# Substitutions in an antibody Fv against an HTH hxlR-type protein

Target, an HTH hxlR-type domain-containing protein from Pseudomonadota: MKEVGKSARGSSTGKPIMVLFDVLGERWSLRILWELSQTRLNFRGLQEKCGNISPTVLNKRLKQFRALNFIDHNSEGYGYTEFGKQLSCHLLALESWANQWAKNQAEGQND

Starting Fv: VH: QITLKESGPTLVKPTQTLTLTCTVSGFSLTLASVHWIRQPPGKALEWLGVIYPAGQTSYNAAFMSRLTITKDNSKNQVVLTMNNMDPVDTATYYCARTKLGSLQFDYWGQGTLVTVSS VL: DIQMTQSPSSLSASVGDRVTITCKASQDIGDELAWYQQKPGKAPKLLIYDATKRYTGVPDRFSGSGYGTDFTFTISSLQPEDIATYFCQQIDRQPYTFGQGTKLEIK

Modelled complex:
């Protein structure tokens, strides 16, 4: 489990941005966080949206995100905390950027 | 050595505000969450709330109207403030930590008994 | 809130006995359960996390099992220094809640 303040990949000082990159760079992390930006999901719903994710890996990622206060767990499943919605906004902005990037690539190739 | 130590008054009158300080050593408050938990005499422990490394808080709804947790990272101090104390709030108050990215309450303070009476 | 119900509330056993304590959650909490030992006048000590994993330095006579709603804590061979109250805690969702405890005494 990656923890802020330990020697993180890319930084020996534990700078918050480098710890965040280590968290987001773990397999499935960005995918889970993006799926939760769409709606709250229970464990089975996340497995279905993520496809081949193992229960062990999914459980580990969800514990990490809860410990970081990005997400919580309630009767409607997992979803962003008020604090975590700030991160969710950045992920949605990246989605918008990615869609425009793909559109620009497609238009440039049609010539 | 990781330590947490609670300090503050041991006797409080009804309606007064309780202020307790948790002083930590051996780790940074930017690298761990600190929780407040209390144990009334002869009863189960009750989780009161948490302050996260980045300064956000989350509180048990049963206490939310009376409870504030703040911290000063440079002083290694976490402060619990609880308004309008009542004799039923008599308990041993603990602070405990969870490392950032973990939900293990691995280190606890020794606790401080707070008695609320006239 | 998730209620945690422990059984028994007190227990008396002899040195060398196998001791079993149970904890039941009012809702499915997966493996999000911890077990603590608390000696009189002292802070709780973490023994088991994630329902089954021993915390660092905890003797191997202490173990935990279970998933979902039903959890078991076991001391395989009771020692004199194990006199304490034992309790569970769920960490699946806030507020984190504790069992009422099991007071363990030596005969």
């Amino acid at each position: 489990m990656k923890e802020v303040g330990k020697s993180a990949r890319g930084s020996s000082t534990g700078k918050p941005i480098m710890v965040l990159f280590d968290v987001l760079g773990e397999r499935w992390s960005l995918r889970i966080l993006w799926e939760l930006s769409q709606t709250r999901l229970n464990f089975r719903g996340l497995q279905e949206k993520c496809g081949n994710i193992s229960p062990t890996v999914l459980n580990k990622r969800l514990k990490q995100f809860r410990a970081l206060n990005f997400i919580d767990h309630n009767s409607e499943g997992y979803g962003y905390t008020e604090f975590g919605k700030q991160l969710s906004c950045h992920l949605l902005a990246l989605e918008s950027w990615a869609n425009q990037w793909a559109k620009n690539q497609a238009e440039g190739q049609n010539d | 050595q990781i330590t947490l130590k609670e300090s503050g008054p041991t006797l409080v009158k009804p309606t007064q505000t309780l202020t307790l300080t948790c002083t930590v050593s051996g780790f940074s408050l930017t690298l761990a969450s600190v929780h407040w938990i209390r144990q009334p005499p002869g009863k189960a422990l009750e989780w009161l709330g948490v302050i996260y490394p980045a300064g956000q808080t989350s509180y048990n709804a049963a206490f939310m109207s009376r409870l504030t947790i703040t911290k000063d990272n440079s002083k290694n101090q976490v402060v619990l403030t609880m308004n309008n104390m009542d004799p039923v709030d008599t308990a041993t108050y603990y602070c405990a930590r969870t490392k950032l990215g973990s939900l293990q309450f691995d280190y606890w303070g020794q606790g401080t008994l707070v008695t609320v009476s006239s | 809130d998730i209620q945690m119900t422990q059984s028994p509330s007190s227990l008396s056993a002899s040195v060398g006995d196998r001791v079993t304590i149970t904890c039941k959650a009012s809702q499915d909490i997966g493996d999000e359960l911890a077990w603590y030992q608390q000696k009189p006048g002292k802070a709780p000590k973490l023994l088991i996390y994630d329902a089954t994993k021993r915390y660092t330095g905890v003797p191997d006579r202490f173990s935990g099992s279970g998933y979902g709603t039903d959890f078991t804590f076991t001391i395989s061979s009771l020692q004199p220094e194990d006199i304490a109250t034992y309790f569970c805690q769920q960490i699946d969702r806030q507020p984190y809640t504790f069992g009422q405890g099991t007071k363990l005494e030596i005969k």

The site centered on a helical stretch of the target bearing N59, K63, R66, A67 and L68. Light-chain carboxylates met its two basic residues, while heavy-chain CDR-H3 laid leucines across it. CDR-L3 extended to the target strand at H73 and N74, and CDR-H2 to target N69 and F83. Numbering is sequential along each chain.

All structures and binding effects came from computation, not measurement. Each variant was compared with the baseline, the best design up to that point.

## Variant 1

Heavy-chain Q56V/L103E was modeled, and it appeared to impair binding severely. In the baseline, Q56 rested on target F83, and L103 on target R66 and A67. The variant gave no reliable pose, so its contacts could not explain the loss.

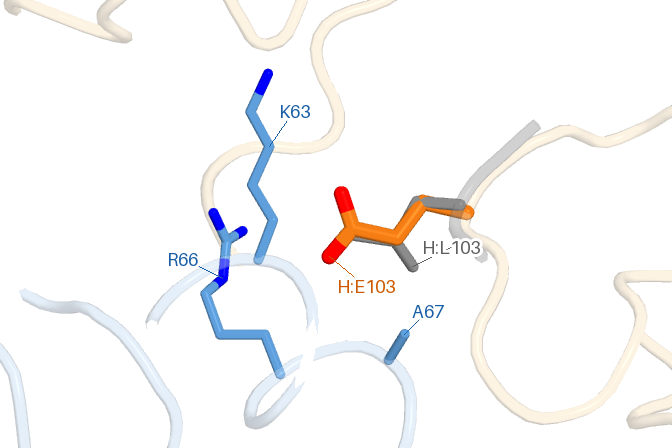
Heavy-chain L103E beside target K63, R66 and A67, with the old side chain gray, the new one orange and target residues blue. The close-ups each come from a single predicted structure, whose polar contacts are dashed; a bond that most other predictions lack is treated as absent in the text.

## Variant 2

With heavy-chain Q56L alone, the Fv was expected to bind far less tightly. The complex could no longer be placed with confidence. Although this CDR-H2 position faced the target's aromatic F83, glutamine's shape or polar tip apparently mattered more than added hydrophobicity.

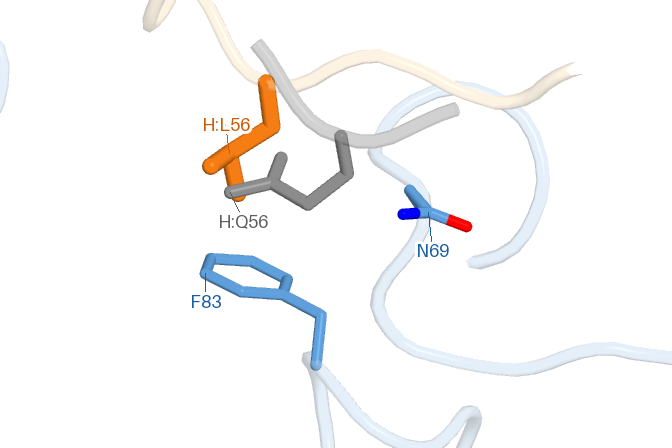
Heavy-chain Q56L near target N69 and F83.

## Variant 3

Should light-chain D50Y be made, the prediction ran, recognition would deteriorate sharply. The substitution removed a CDR-L2 salt bridge to target K63, and no dependable pose emerged. Either lost charge or added bulk could have been responsible.

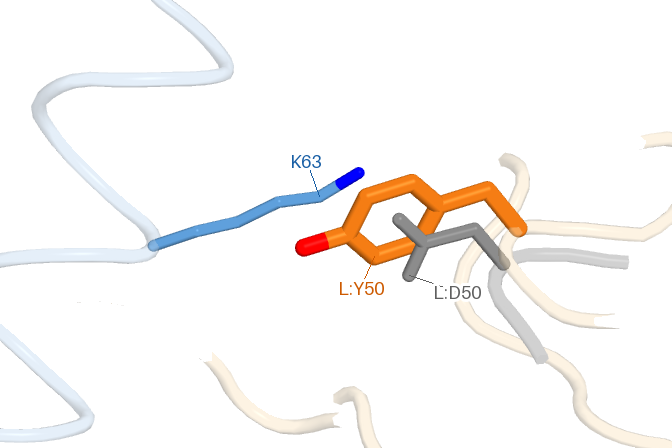
Light-chain D50Y beside target K63.

## Variant 4

Modeled next was light-chain D50I, which also appeared to impair binding severely. The pose was again uncertain. Isoleucine is smaller than tyrosine, so the lost pairing with target K63 seemed the likelier common cause.

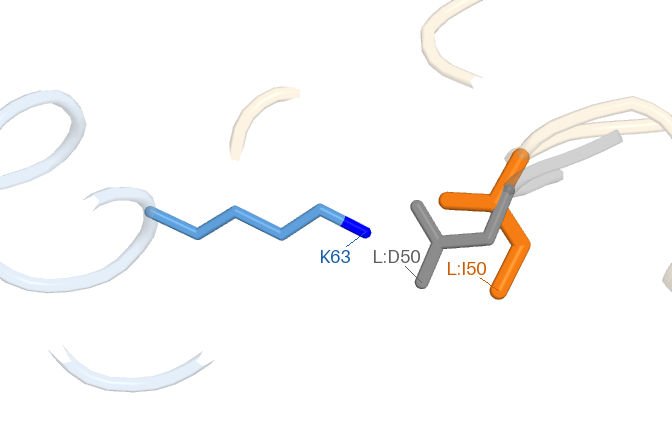
Light-chain D50I beside target K63.

## Variant 5

With light-chain E32N, the Fv was expected to bind more tightly, and this became the baseline. In CDR-L1, salt bridges to target K63 and R66 gave way to hydrogen bonds with both. Heavy-chain L103 and light-chain D50 also gained packing against that lysine, suggesting that the shorter amide let its neighbors close in.

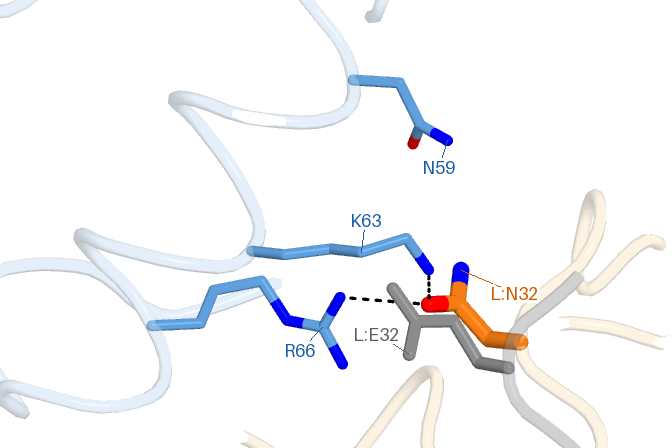
Light-chain E32N with target N59, K63 and R66.

## Variant 6

Were heavy-chain L100M made, recognition was predicted to continue essentially unaltered. Methionine lay against target L68 as leucine had, so either hydrophobic side chain seemed adequate at this CDR-H3 position. Leucine stayed.

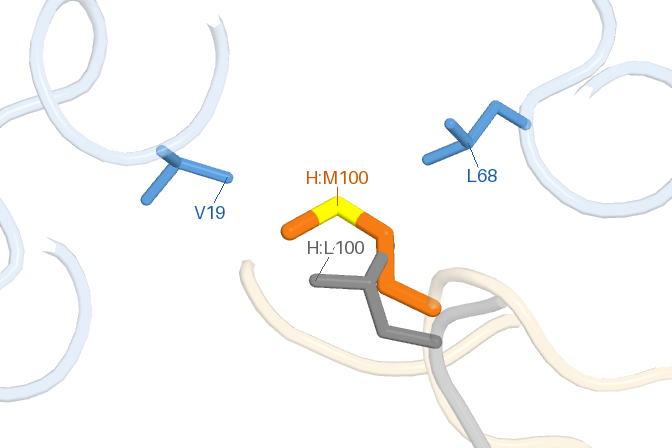
Heavy-chain L100M near target V19 and L68.

## Variant 7

Heavy-chain S102G, when modeled, appeared to leave binding about the same. Both residues only grazed target A67, so the serine hydroxyl probably contributed little. The baseline stood.

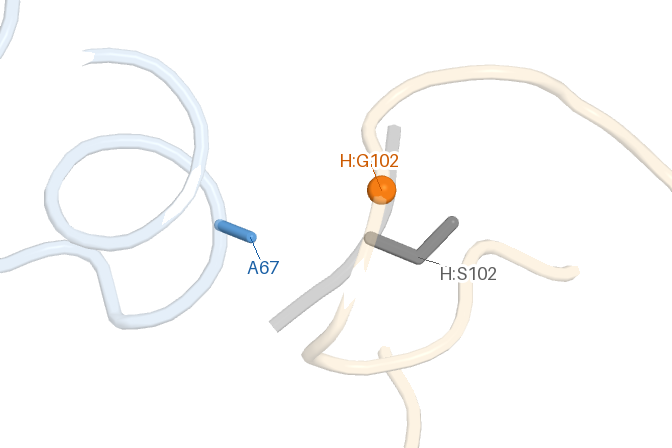
Heavy-chain S102G near target A67.

## Variant 8

With heavy-chain Y52P/light-chain D92N, the Fv was expected to bind much less tightly. Proline gave up most of the tyrosine's contact with target N69, while light-chain N92 made backbone hydrogen bonds to target R66 and H73. The pose shifted, adding contacts with target A67, H73 and E82 but breaking the bond from light-chain N32 to target R66. Neither substitution could be blamed individually.

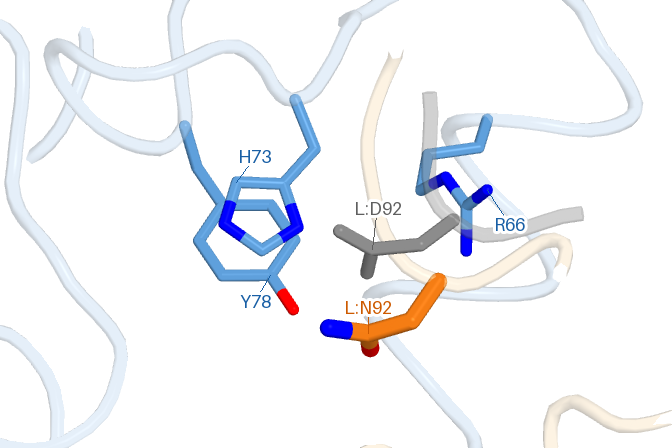
Light-chain D92N with target R66, H73 and Y78.

## Variant 9

Should light-chain I91Y/R93I be made, recognition was predicted to improve, and both were carried forward. In CDR-L3, position 91 kept its backbone hydrogen bond to target R66, and position 93 still lay against target H73 and N74. These contacts did not explain the gain, though removing a positive charge near a basic patch may have helped.

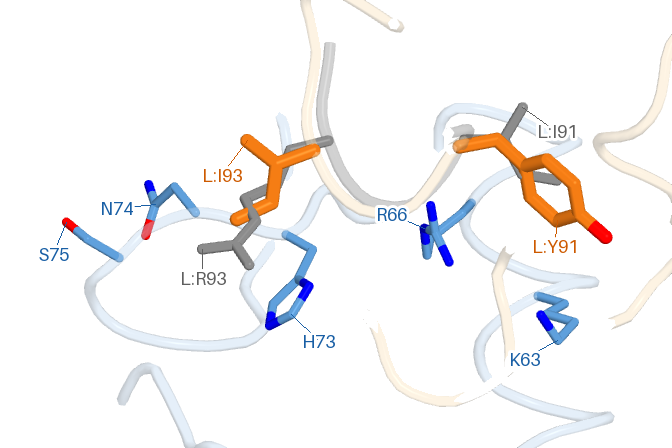
Light-chain I91Y/R93I with target K63, R66, H73, N74 and S75.

## Variant 10

Light-chain N32Y was modeled, and it appeared to weaken binding greatly. Tyrosine pressed against target K63 and hydrogen-bonded to target N59 and Y78, but forfeited asparagine's bonds to target K63 and R66. Packing was also lost between heavy-chain A54 and target F83, and between light-chain D50 and target K63. The ring was probably too large for this polar cluster.

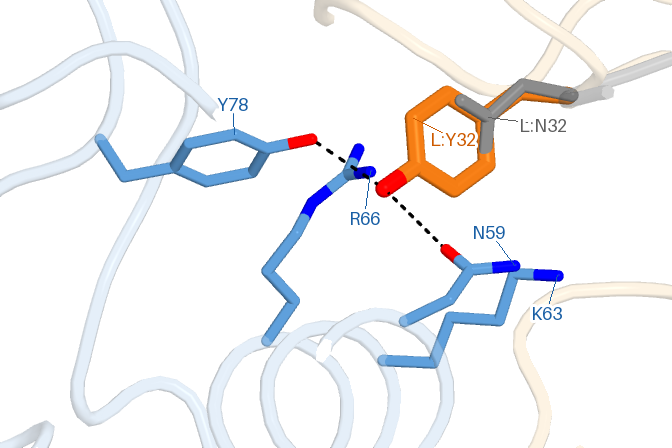
Light-chain N32Y with target N59, K63, R66 and Y78.

## Variant 11

With heavy-chain G101L, tighter binding was expected, and the substitution joined the baseline. Glycine had merely brushed target K63, Q64 and A67, whereas leucine settled against target K2, Q64 and L68. It plausibly filled space that CDR-H3 had left vacant.

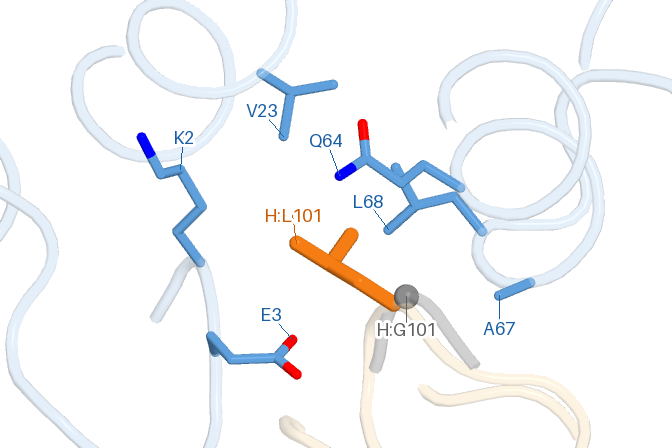
Heavy-chain G101L among target K2, Q64, A67 and L68.

## Variant 12

Were light-chain G30L made, predicted recognition would remain much the same. Leucine reached target F43 where glycine had no lasting contact, and light-chain D92 gained a backbone hydrogen bond to target H73. The extra contacts brought no clear benefit, and glycine stayed.

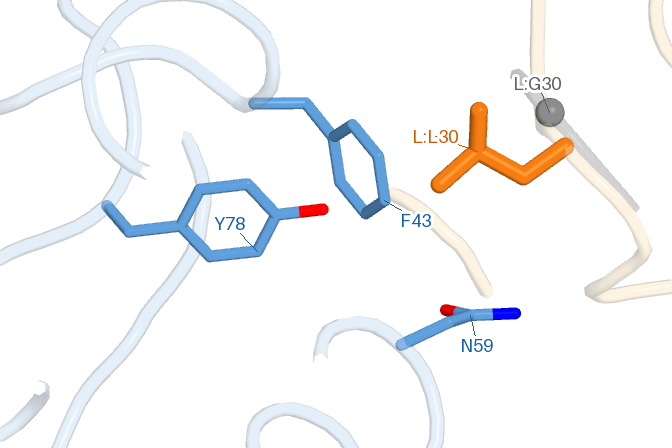
Light-chain G30L near target F43, N59 and Y78.

## Variant 13

The modeled pair heavy-chain L101N/light-chain D31H appeared to impair binding severely. Asparagine traded leucine's packing for contact with target M1. Histidine rested on target N59 without aspartate's hydrogen bond to it or salt bridge to target K63, and light-chain D50 stopped packing against that lysine. Either substitution could have been costly.

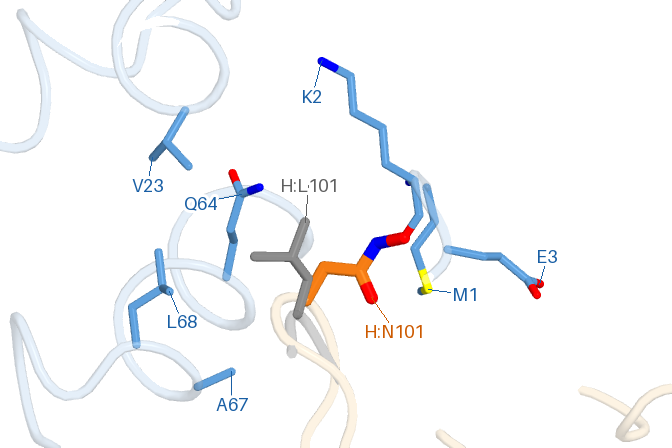
Heavy-chain L101N among target M1, K2, Q64 and L68.

## Variant 14

With heavy-chain Y52H/light-chain D92E, far weaker binding was expected. Histidine still touched target N69, and glutamate kept aspartate's bonds while adding a salt bridge to target R66 and a hydrogen bond to target Y78. However, heavy-chain L101 lost target Q64, and light-chain I93 lost target N74. Poorer packing may have outweighed the new polar contacts.

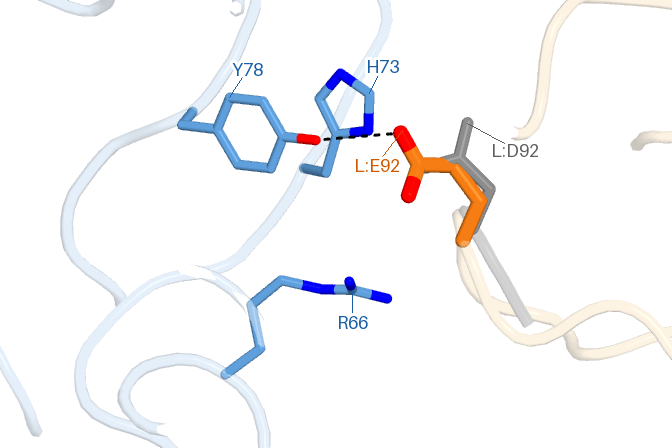
Light-chain D92E with target R66, H73 and Y78.

## Variant 15

Should heavy-chain Q104E be made, recognition was predicted to carry on much as before. Neither side chain engaged the target steadily, which probably explained the tolerance for added charge. Glutamine was retained.

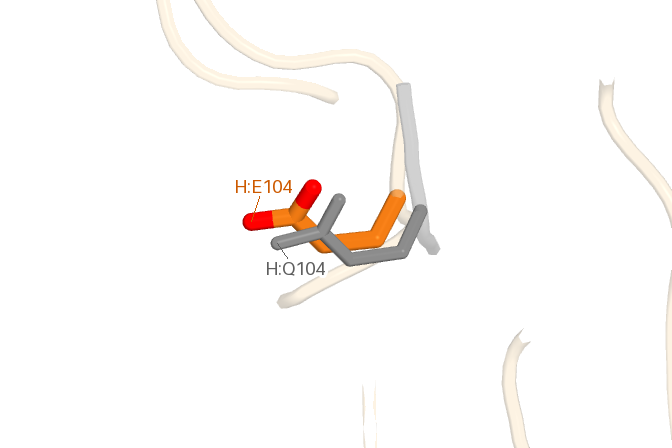
Heavy-chain Q104E, with no target residue near enough to draw.

## Variant 16

Heavy-chain L100S/L101W was modeled, and it appeared to impair binding. Both leucines had packed against target L68. Serine only skimmed that residue and target Q64 and A67, while tryptophan packed against Q64 alone. Reduced hydrophobic cover of the helix was a likely cause.

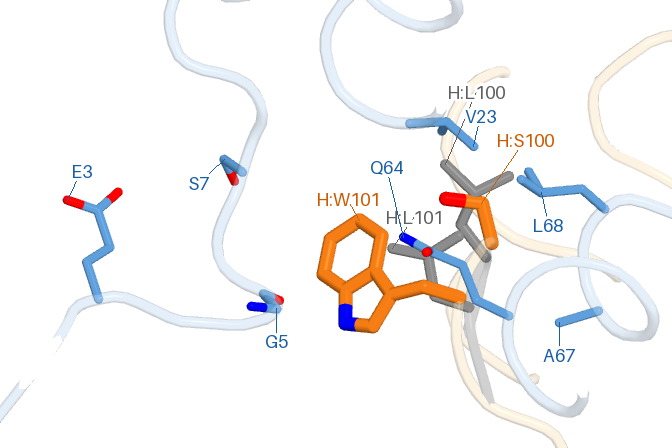
Heavy-chain L100S/L101W near target V23, Q64, A67 and L68.

## Variant 17

With light-chain D50Y, now on the updated baseline, the Fv was expected to bind less tightly. Tyrosine preserved the packing against target K63 but not the salt bridge, again suggesting that charge mattered here.

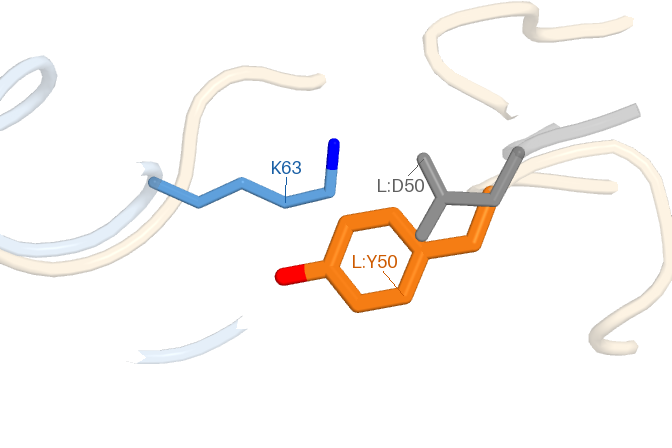
Light-chain D50Y beside target K63.

## The final design and what the target wants

The best design was variant 11, combining heavy-chain G101L with light-chain E32N/I91Y/R93I. It was predicted to bind far better than the start, with a confidently modeled interface.

Final Fv: VH: QITLKESGPTLVKPTQTLTLTCTVSGFSLTLASVHWIRQPPGKALEWLGVIYPAGQTSYNAAFMSRLTITKDNSKNQVVLTMNNMDPVDTATYYCARTKLLSLQFDYWGQGTLVTVSS VL: DIQMTQSPSSLSASVGDRVTITCKASQDIGDNLAWYQQKPGKAPKLLIYDATKRYTGVPDRFSGSGYGTDFTFTISSLQPEDIATYFCQQYDIQPYTFGQGTKLEIK

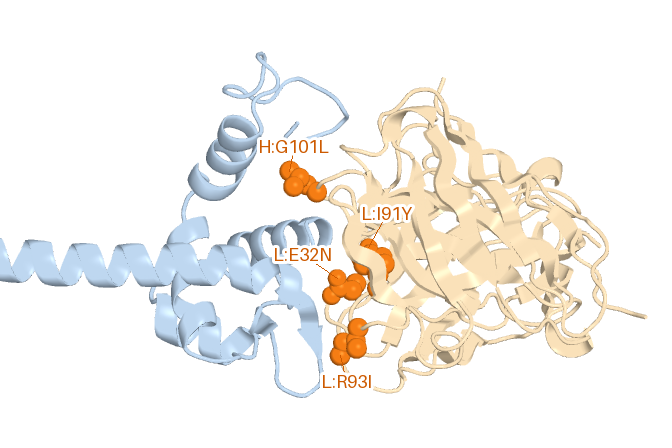
The final complex, with the target pale blue, the Fv pale orange and side chains that differ from the start as orange spheres.

The predictions favored compact polar residues around target K63 and R66: aspartate at light-chain 50, asparagine rather than glutamate or tyrosine at light-chain 32, and probably aspartate at light-chain 31. Over target Q64, A67 and L68 they favored medium-sized hydrophobic side chains, with leucine or methionine at heavy-chain 100 and leucine at 101. Heavy-chain Q56 suited the contact with target F83, and light-chain Y91 and I93 were preferred as a pair.

Heavy-chain Y52 and L103 and light-chain D92 seemed worth keeping, although each was changed only alongside another residue. The predictions argued against removing the charge at light-chain 50, crowding light-chain 32 or making heavy-chain 56 aliphatic, and new contacts did not by themselves ensure better predicted binding.